# A minibinder against a Sphingomonas DUF3168 protein

An isoleucine lies one residue from the end of the target chain, a DUF3168 domain-containing protein from Sphingomonas. Its branched hydrocarbon side chain belongs to a site made mostly of β-strands, where nonpolar residues mix with arginines. The binder is an 82-residue miniprotein. None of its variants has been made or assayed, so all structures and outcomes here are computed predictions.

Target sequence: MSAGAVLYAATLAHLRRRTRVFAAPPLRAAMPRVTLDDPMLGAADASGVSGRVGTIAVTYTDVGEQPERLRALIVAVETAMETMPADLGAEGWRLAGLRLARSRLVRGKAEHWIGTSTFAVRMFRIN

Starting binder: MSKKEIAEKRIKEVVKKIEKRGYKVLQYKRIPAPIPGELAARFLVREKGKDFDQDEVYVLDYNLTKKKGKLRSLKGESSDFN

This is the structural model for those sequences.
């Protein structure tokens, strides 16, 4: 199981305790929709330690004149991520740091709203 | 007391020393010592109370028998930890 898959599974489980989060298309889902994107991780290995550094993102979509439902979901997800457990549950990986790096909410086409929360992460495992 | 129990007791003492110096232990694991019969452990630690981008992560290789170790950055710079 890859480091990215470990992080993804742990994050998905953590968020699903608080809100409905979708993993991937093609499942049609009602709006508002919260989707956990695949992590983007690079190697940060050292002697005797495997490390990964990068990002994991949550994407929000809704339709409507105002994005009030998305604003509520963004706050809920970003708050939930503050309590992400350090034990990621598999393969010995531990979360060393997680923080919100970017939060964005923009109007798209036809009253479509798109939000993104991007979290910087560091994770390590003693070999 | 078994070797496992002795090692775990000493690891807990080292954890307290690490935390007293302003680090947080993320993980530890026993490792082979260079001298047969000695006990050793590796600790993954980070600086406590700093911002995510400024918090350094270190590896401590500690000889539990001799009560001496080396604290090294992920880039390989090291210092004594006693």
């Amino acid at each position: 199981m890859s480091a990215g898959a470990v992080l993804y599974a742990a994050t998905l489980a953590h968020l699903r305790r608080r809100t409905r989060v979708f993993a991937a298309p093609p499942l049609r889902a009602a709006m508002p929709r919260v989707t956990l994107d695949d992590p983007m991780l690079g190697a940060a290995d050292a002697s005797g330690v495997s490390g990964r550094v990068g990002t994991i993102a949550v994407t929000y979509t809704d339709v409507g004149e105002q994005p009030e439902r998305l604003r509520a979901l963004i706050v809920a997800v970003e708050t939930a991520m503050e309590t992400m457990p350090a034990d990621l549950g598999a393969e010995g990986w531990r979360l060393a740091g997680l923080r919100l790096a970017r939060s964005r909410l923009v109007r798209g086409k036809a009253e479509h709203w798109i939000g993104t929360s991007t979290f910087a992460v560091r994770m390590f495992r003693i070999n | 007391m078994s070797k496992k129990e002795i090692a775990e007791k000493r690891i807990k003492e080292v954890v307290k020393k690490i935390e007293k110096r302003g680090y947080k232990v993320l993980q530890y694991k026993r490792i082979p010592a260079p001298i047969p019969g000695e006990l050793a452990a590796r600790f993954l630690v980070r600086e406590k109370g700093k911002d995510f981008d400024q918090d350094e992560v270190y590896v401590l290789d500690y000889n539990l028998t001799k009560k001496k170790g080396k604290l090294r950055s992920l880039k390989g710079e090291s210092s004594d930890f006693n």

Each design is built from, and compared with, the best one so far, called the working design. All substitutions are in the binder.

## L26F, R42E and L44F

With L26F, R42E and L44F together, the modelled interface deteriorates sharply. In the working design, L26 on the first strand touches target A96 and forms a backbone hydrogen bond to target R94. On the second strand, R42 rests against target I126, and L44 against target V49, F124 and I126. The variant has no reliable pose, and either added bulk or the reversed charge could be responsible.

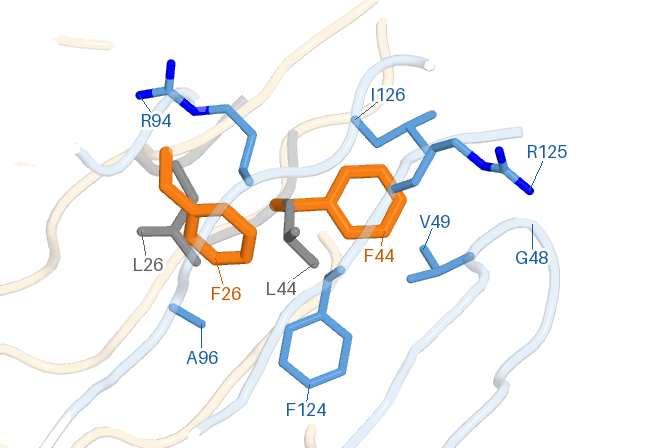
L44F and L26F laid onto the working design's pose near target V49, R94, A96, F124 and I126, with old side chains gray, new ones orange and target residues blue. Dashes in these pictures mark polar contacts in a single prediction; a bond that most other predictions lack is treated as absent in the text.

## R42A

R42A alone makes the modelled interface deteriorate severely, leaving the binder without a dependable placement. Arginine has a hydrocarbon stem beneath its charged tip, and alanine is probably too short to replace its contact with target I126. The lost charge may also matter.

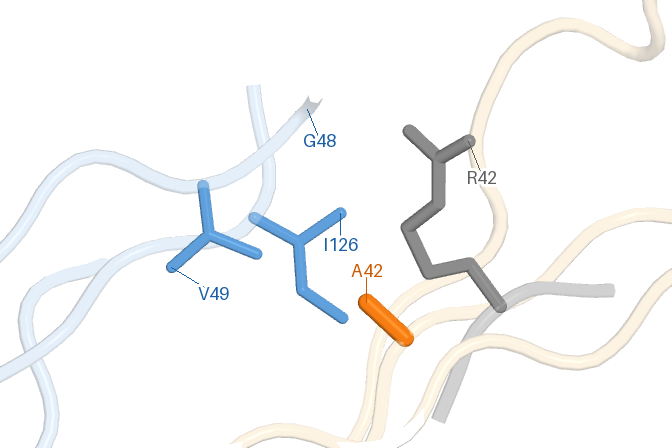
R42A laid onto the working design's pose, near target V49 and I126.

## Y28M and D53W

The pair Y28M and D53W brings a large deterioration in the modelled interface. Y28, on the first strand, only grazes target I126, while loop residue D53 forms a salt bridge with target R99. Tryptophan cannot keep that charge pairing, but with no trustworthy pose, the effects of the substitutions cannot be separated.

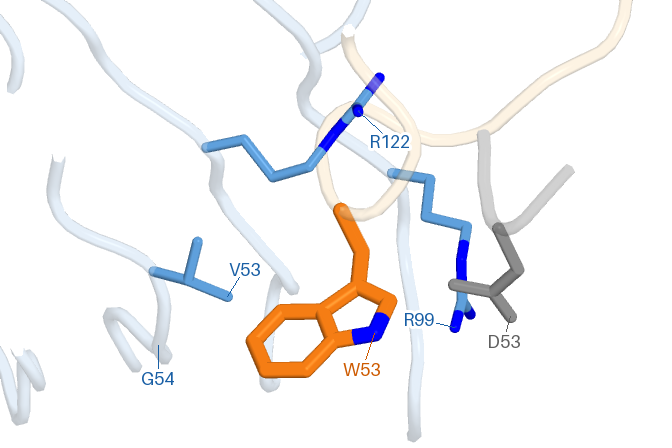
D53W laid onto the working design's pose, near target R99 and R122.

## R42E and R72N

Under R42E and R72N, the modelled interface deteriorates greatly and the docking becomes uncertain. R72, on the fourth strand, normally lies against target S47 and hydrogen-bonds to its backbone. Asparagine may lack the reach, although the result with R42A suggests that losing R42 could be enough.

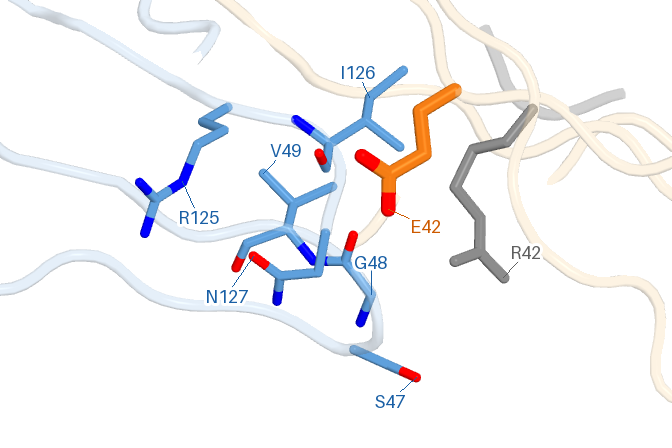
R42E laid onto the working design's pose, near target V49, I126 and N127.

## N82D

N82D leaves the modelled interface essentially unchanged. Neither amide nor acid makes lasting contact with the target from the binder's C-terminus, and the working design stays as it is.

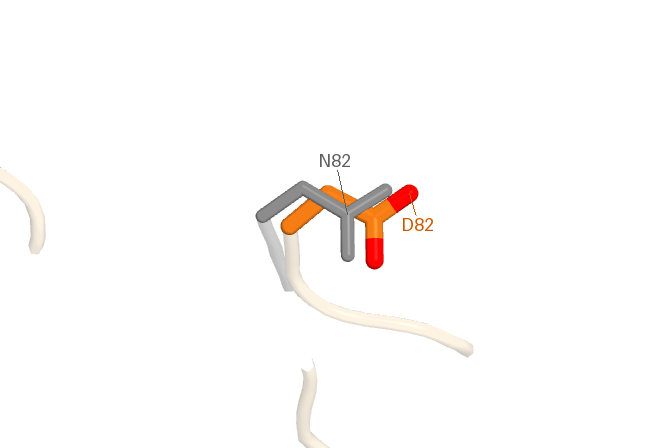
N82D, with no target residue close enough to be drawn.

## L26I, F52D and D53Y

The modelled interface holds steady with L26I, F52D and D53Y. I26 keeps the contacts of leucine and also leans on target R94. Loop residue F52 originally spreads over target G97, L98, R99, A120, V121 and R122, whereas D52 makes only a backbone hydrogen bond to R122. Y53 gives up the salt bridge but covers R99 and A120 through R122, so its ring may partly stand in for the lost one. These substitutions are not kept.

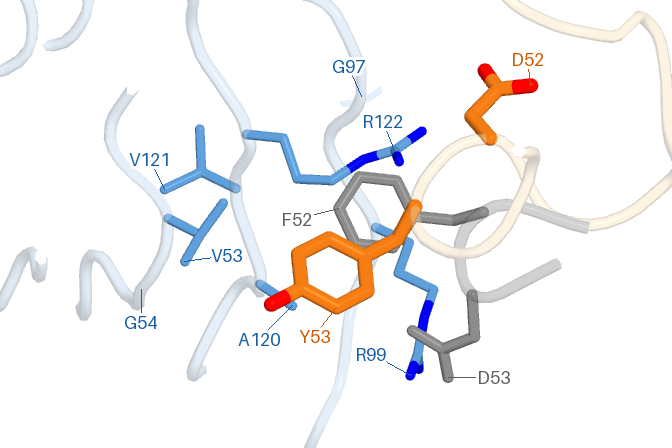
F52D and D53Y beside target G97, R99, A120, V121 and R122.

## L44H

With L44H, the modelled interface deteriorates drastically. Leucine fits among the nonpolar target residues V49, F124 and I126, and the histidine variant finds no convincing pose. A flat, polar ring probably suits this patch poorly in both shape and chemistry.

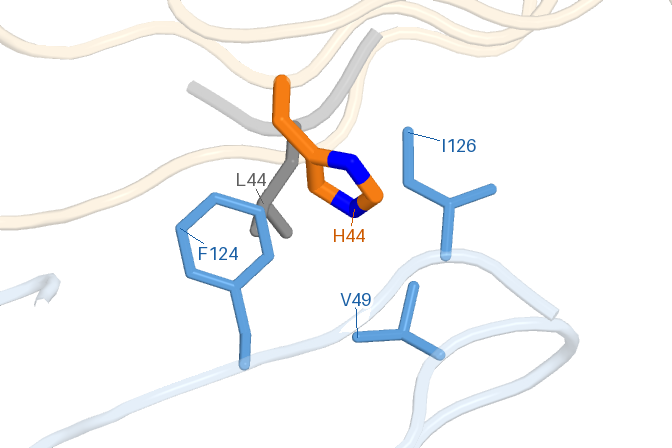
L44H near target V49, F124 and I126.

## V59F and R72S

Combining V59F with R72S makes the modelled interface deteriorate, and the pose becomes unreliable. V59, on the third strand, meets target V49 in the working design. Phenylalanine may crowd that spot, or serine may fall short of target S47.

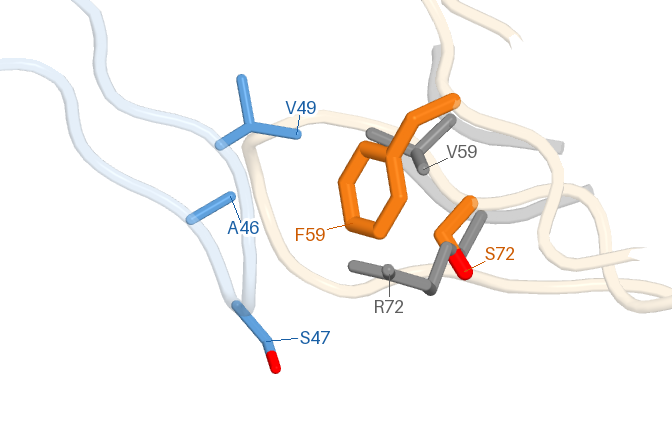
V59F and R72S near target A46, S47 and V49.

## K29A, A33S and R72Y

K29A, A33S and R72Y produce a clear deterioration in the modelled interface, with no secure placement. K29, on the first strand, had touched target I126 and hydrogen-bonded to the backbone of target N127, while loop residue A33 had no steady partner. Removing either long basic side chain, K29 or R72, could explain the loss.

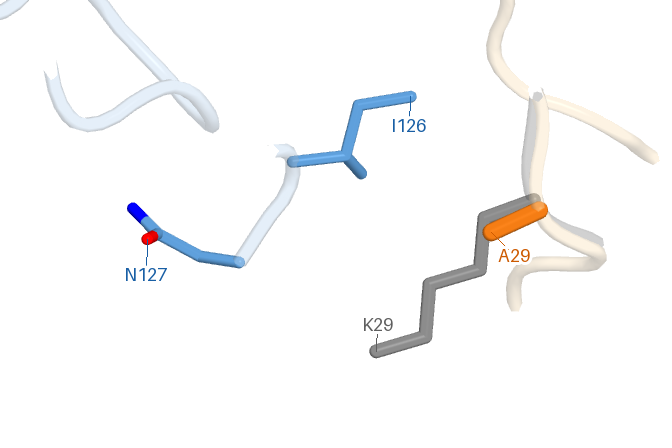
K29A near target I126 and N127.

## F52V

After F52V, the modelled interface is about as good as before. Valine loses the ring's broad contact and makes a backbone hydrogen bond to target R122. Binder D51 gains a salt bridge with target R99, and binder Q27 trades a hydrogen bond to the backbone of target G92 for one to that of F124. These adjustments may offset the missing ring. The working design retains F52.

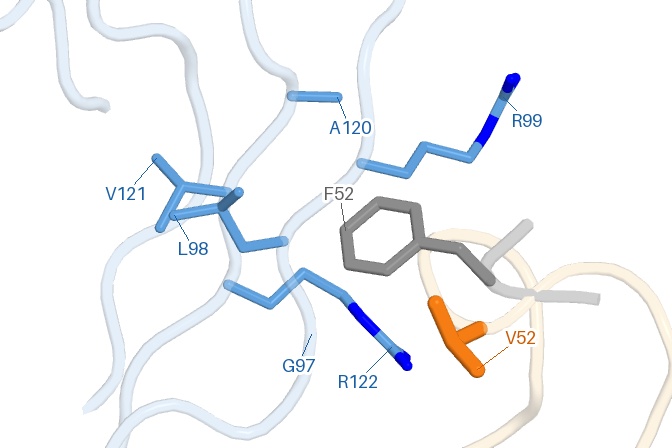
F52V beside target G97 to R99 and A120 to R122.

## Y28F

Y28F makes no appreciable difference to the modelled interface. Both rings merely brush target I126, so the hydroxyl appears to add little. The substitution is not adopted.

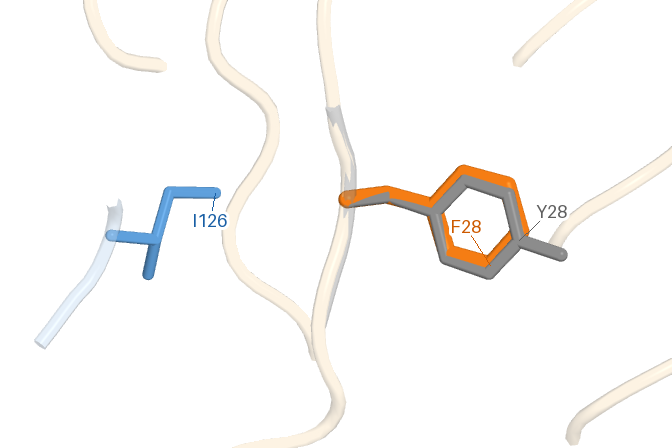
Y28F beside target I126.

## L26E

The substitution L26E causes the modelled interface to deteriorate, and the binder no longer docks reliably. Although target R94 is nearby, an acid probably makes a poor cover for the methyl group of target A96. The earlier tolerance of isoleucine fits that reading.

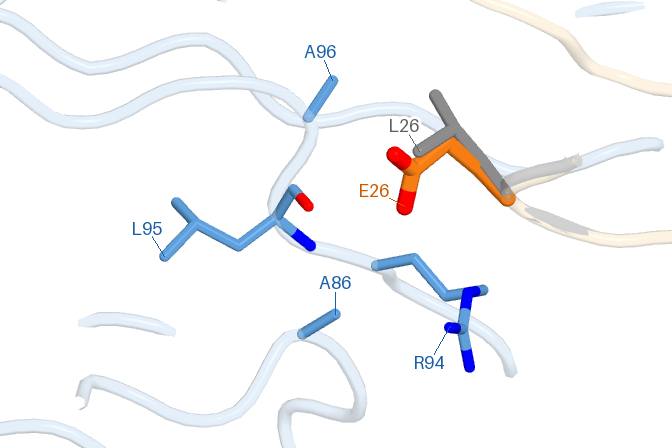
L26E near target R94, L95 and A96.

## L44Y, F52Y and R72D

When L44Y, F52Y and R72D are combined, the modelled interface deteriorates heavily. No credible pose remains to show the new contacts. A polar ring again replaces the leucine beside target F124 and I126, recalling L44H, but the added hydroxyl at 52 and the charge reversal near target S47 may contribute.

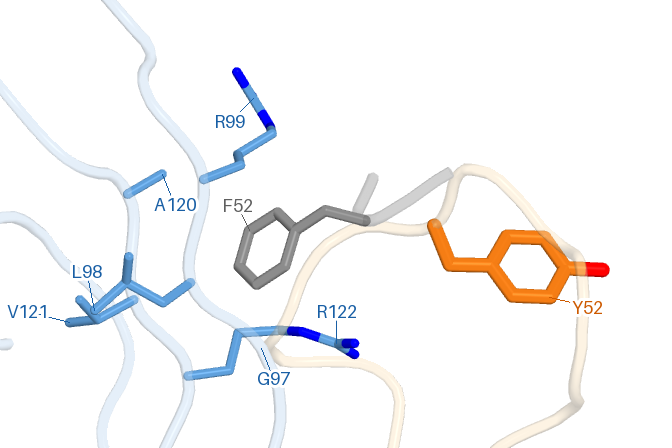
F52Y laid onto the working design's pose, near target G97 to R99 and A120 to R122.

## K29M, F52W and V59R

The modelled interface deteriorates with K29M, F52W and V59R, and the pose is uncertain. Methionine lacks the amine of K29 near target N127, tryptophan enlarges the loop's ring, and arginine brings a charge to nonpolar target V49. Any of these could be the cause.

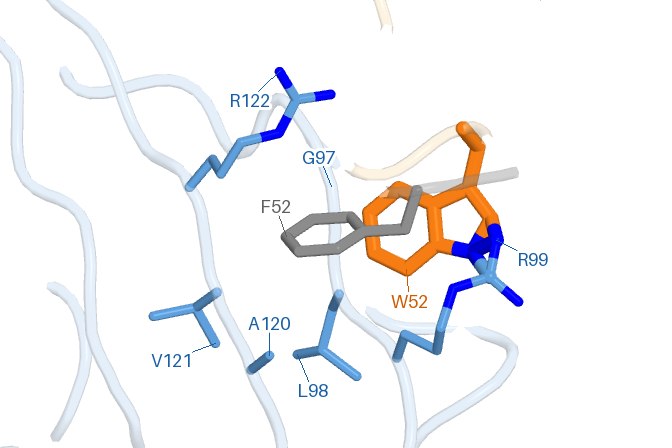
F52W near target G97 to R99 and A120 to R122.

## R46K

With R46K, the modelled interface improves. On the second strand, lysine hydrogen-bonds to the backbone of target A96 just as arginine does. Its slimmer tip may fit more easily, but the contacts do not explain the gain. K46 enters the working design.

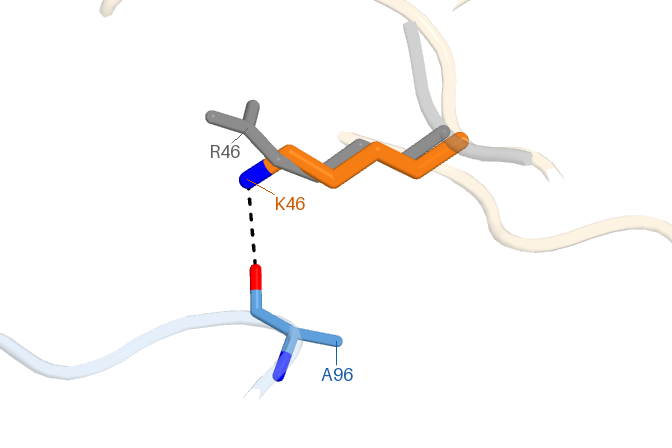
R46K beside target A96.

## I35K and E56N

Together, I35K and E56N improve the modelled interface greatly. Both sit in loops: position 35 has no steady target contact before or after, and position 56 only skims target R122 with either side chain. Elsewhere, binder L26 gains contact with target R94 and binder K29 recovers its hydrogen bond to the N127 backbone, while binder L44 loses touch with target V49. The benefit may be indirect and cannot be assigned to either substitution. Both are carried forward.

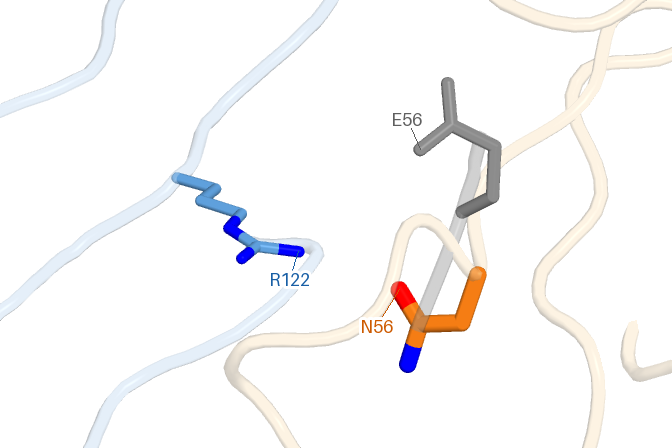
E56N beside target R122.

## Q27E

Q27E makes the modelled interface deteriorate steeply. Q27, on the first strand, hydrogen-bonds to the backbones of target G92 and I126. Glutamate still touches target R94 and I126 and even gains a salt bridge with R94, but both hydrogen bonds disappear. Binder K29 also loses its bond to N127, and binder K46 its packing against A96. The likely reason is that an amide can donate hydrogen bonds to backbone carbonyls, whereas a carboxylate cannot.

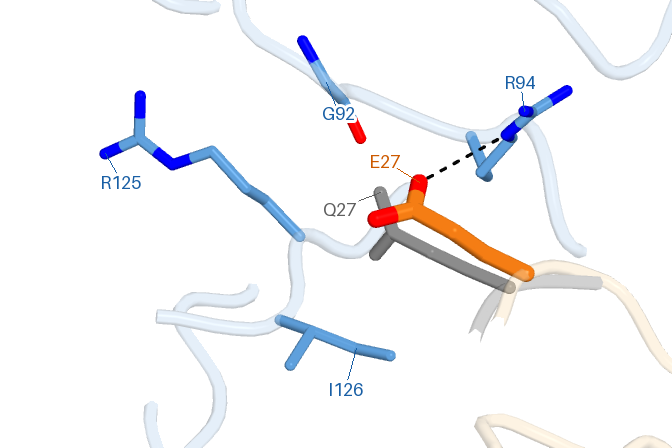
Q27E among target G92, R94, R125 and I126.

## K46R, F52M and D53P

With K46R, F52M and D53P, the modelled interface deteriorates. R46 keeps the hydrogen bond to target A96 but not the close packing that lysine has by now acquired. M52 covers most of the ring's patch, though it loses target L98 and the backbone hydrogen bond to R122. P53 gives up the salt bridge with target R99 and hardly reaches R122, and binder L26 slips off R94. Reversing a helpful substitution and constraining the loop are both plausible costs.

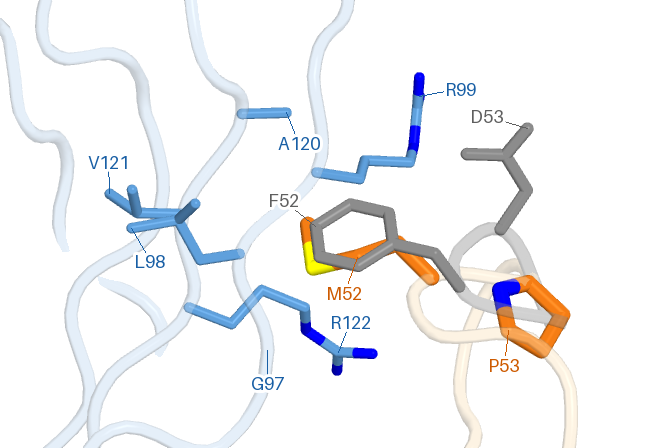
F52M and D53P beside target G97 to R99 and A120 to R122.

## I6L, F52M and S73T

The modelled interface improves under I6L, F52M and S73T. Position 6 in the helix and position 73 on the fourth strand make no steady target contact before or after. M52 loses contact with target R99 but keeps G97, L98, A120, V121 and R122, including the backbone hydrogen bond. Flexible methionine may suit this surface when K46 and D53 are present, though the distant substitutions could also contribute. All three are kept.

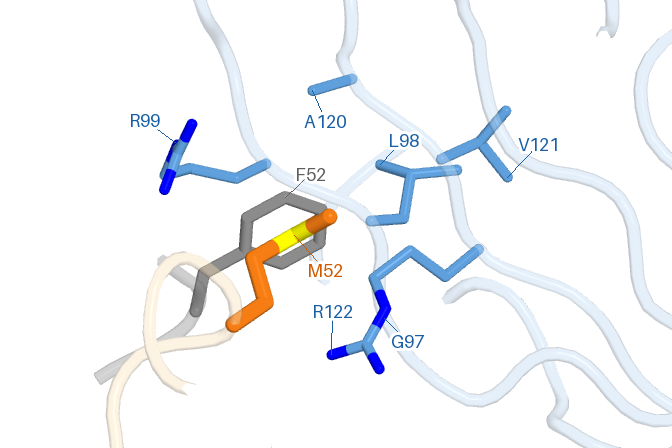
F52M beside target G97 to R99 and A120 to R122.

## What the target wants from a binder

The best design overall carries I6L, I35K, R46K, F52M, E56N and S73T. Its modelled interface is far better than the starting one and is predicted with confidence.

Final binder: MSKKELAEKRIKEVVKKIEKRGYKVLQYKRIPAPKPGELAARFLVKEKGKDMDQDNVYVLDYNLTKKKGKLRTLKGESSDFN

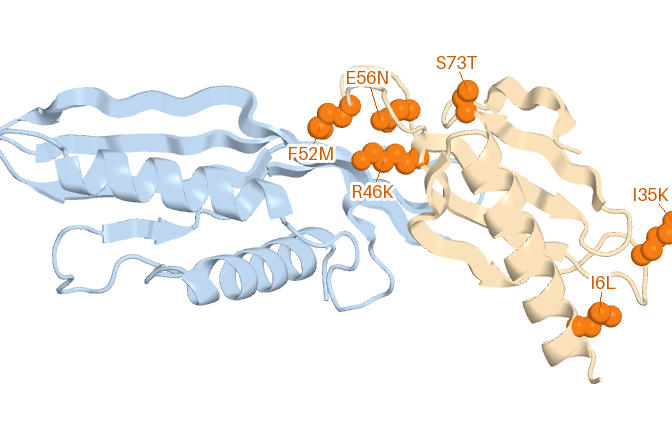
The final complex, with the target pale blue, the binder pale orange and side chains that differ from the start as orange spheres.

The predictions favor a binder that surrounds target I126, using an amide at position 27 for backbone hydrogen bonds, a long arginine at 42, and leucine at 44, which also meets target F124. Beside target A96, they favor an aliphatic residue at 26 and lysine over arginine at 46. Substitutions to avoid are an acid at 26 or 27, alanine at 42 and histidine at 44.

Binder K29, V59 and R72, which meet target N127, V49 and S47 respectively, seem worth keeping, although they are only ever changed in combination. Binder V57 and L74 add nonpolar contact with target F124, but their replacement is unexplored.

The loop is more adaptable. Position 52 accepts phenylalanine, valine or methionine in suitable settings. In the final model, binder D53 pairs with target R99, while binder D55 forms a salt bridge and N56 a hydrogen bond with target R122. The predictions thus favor acidic and polar partners for these arginines, but not a new salt bridge bought at the cost of hydrogen bonds to the target's backbone.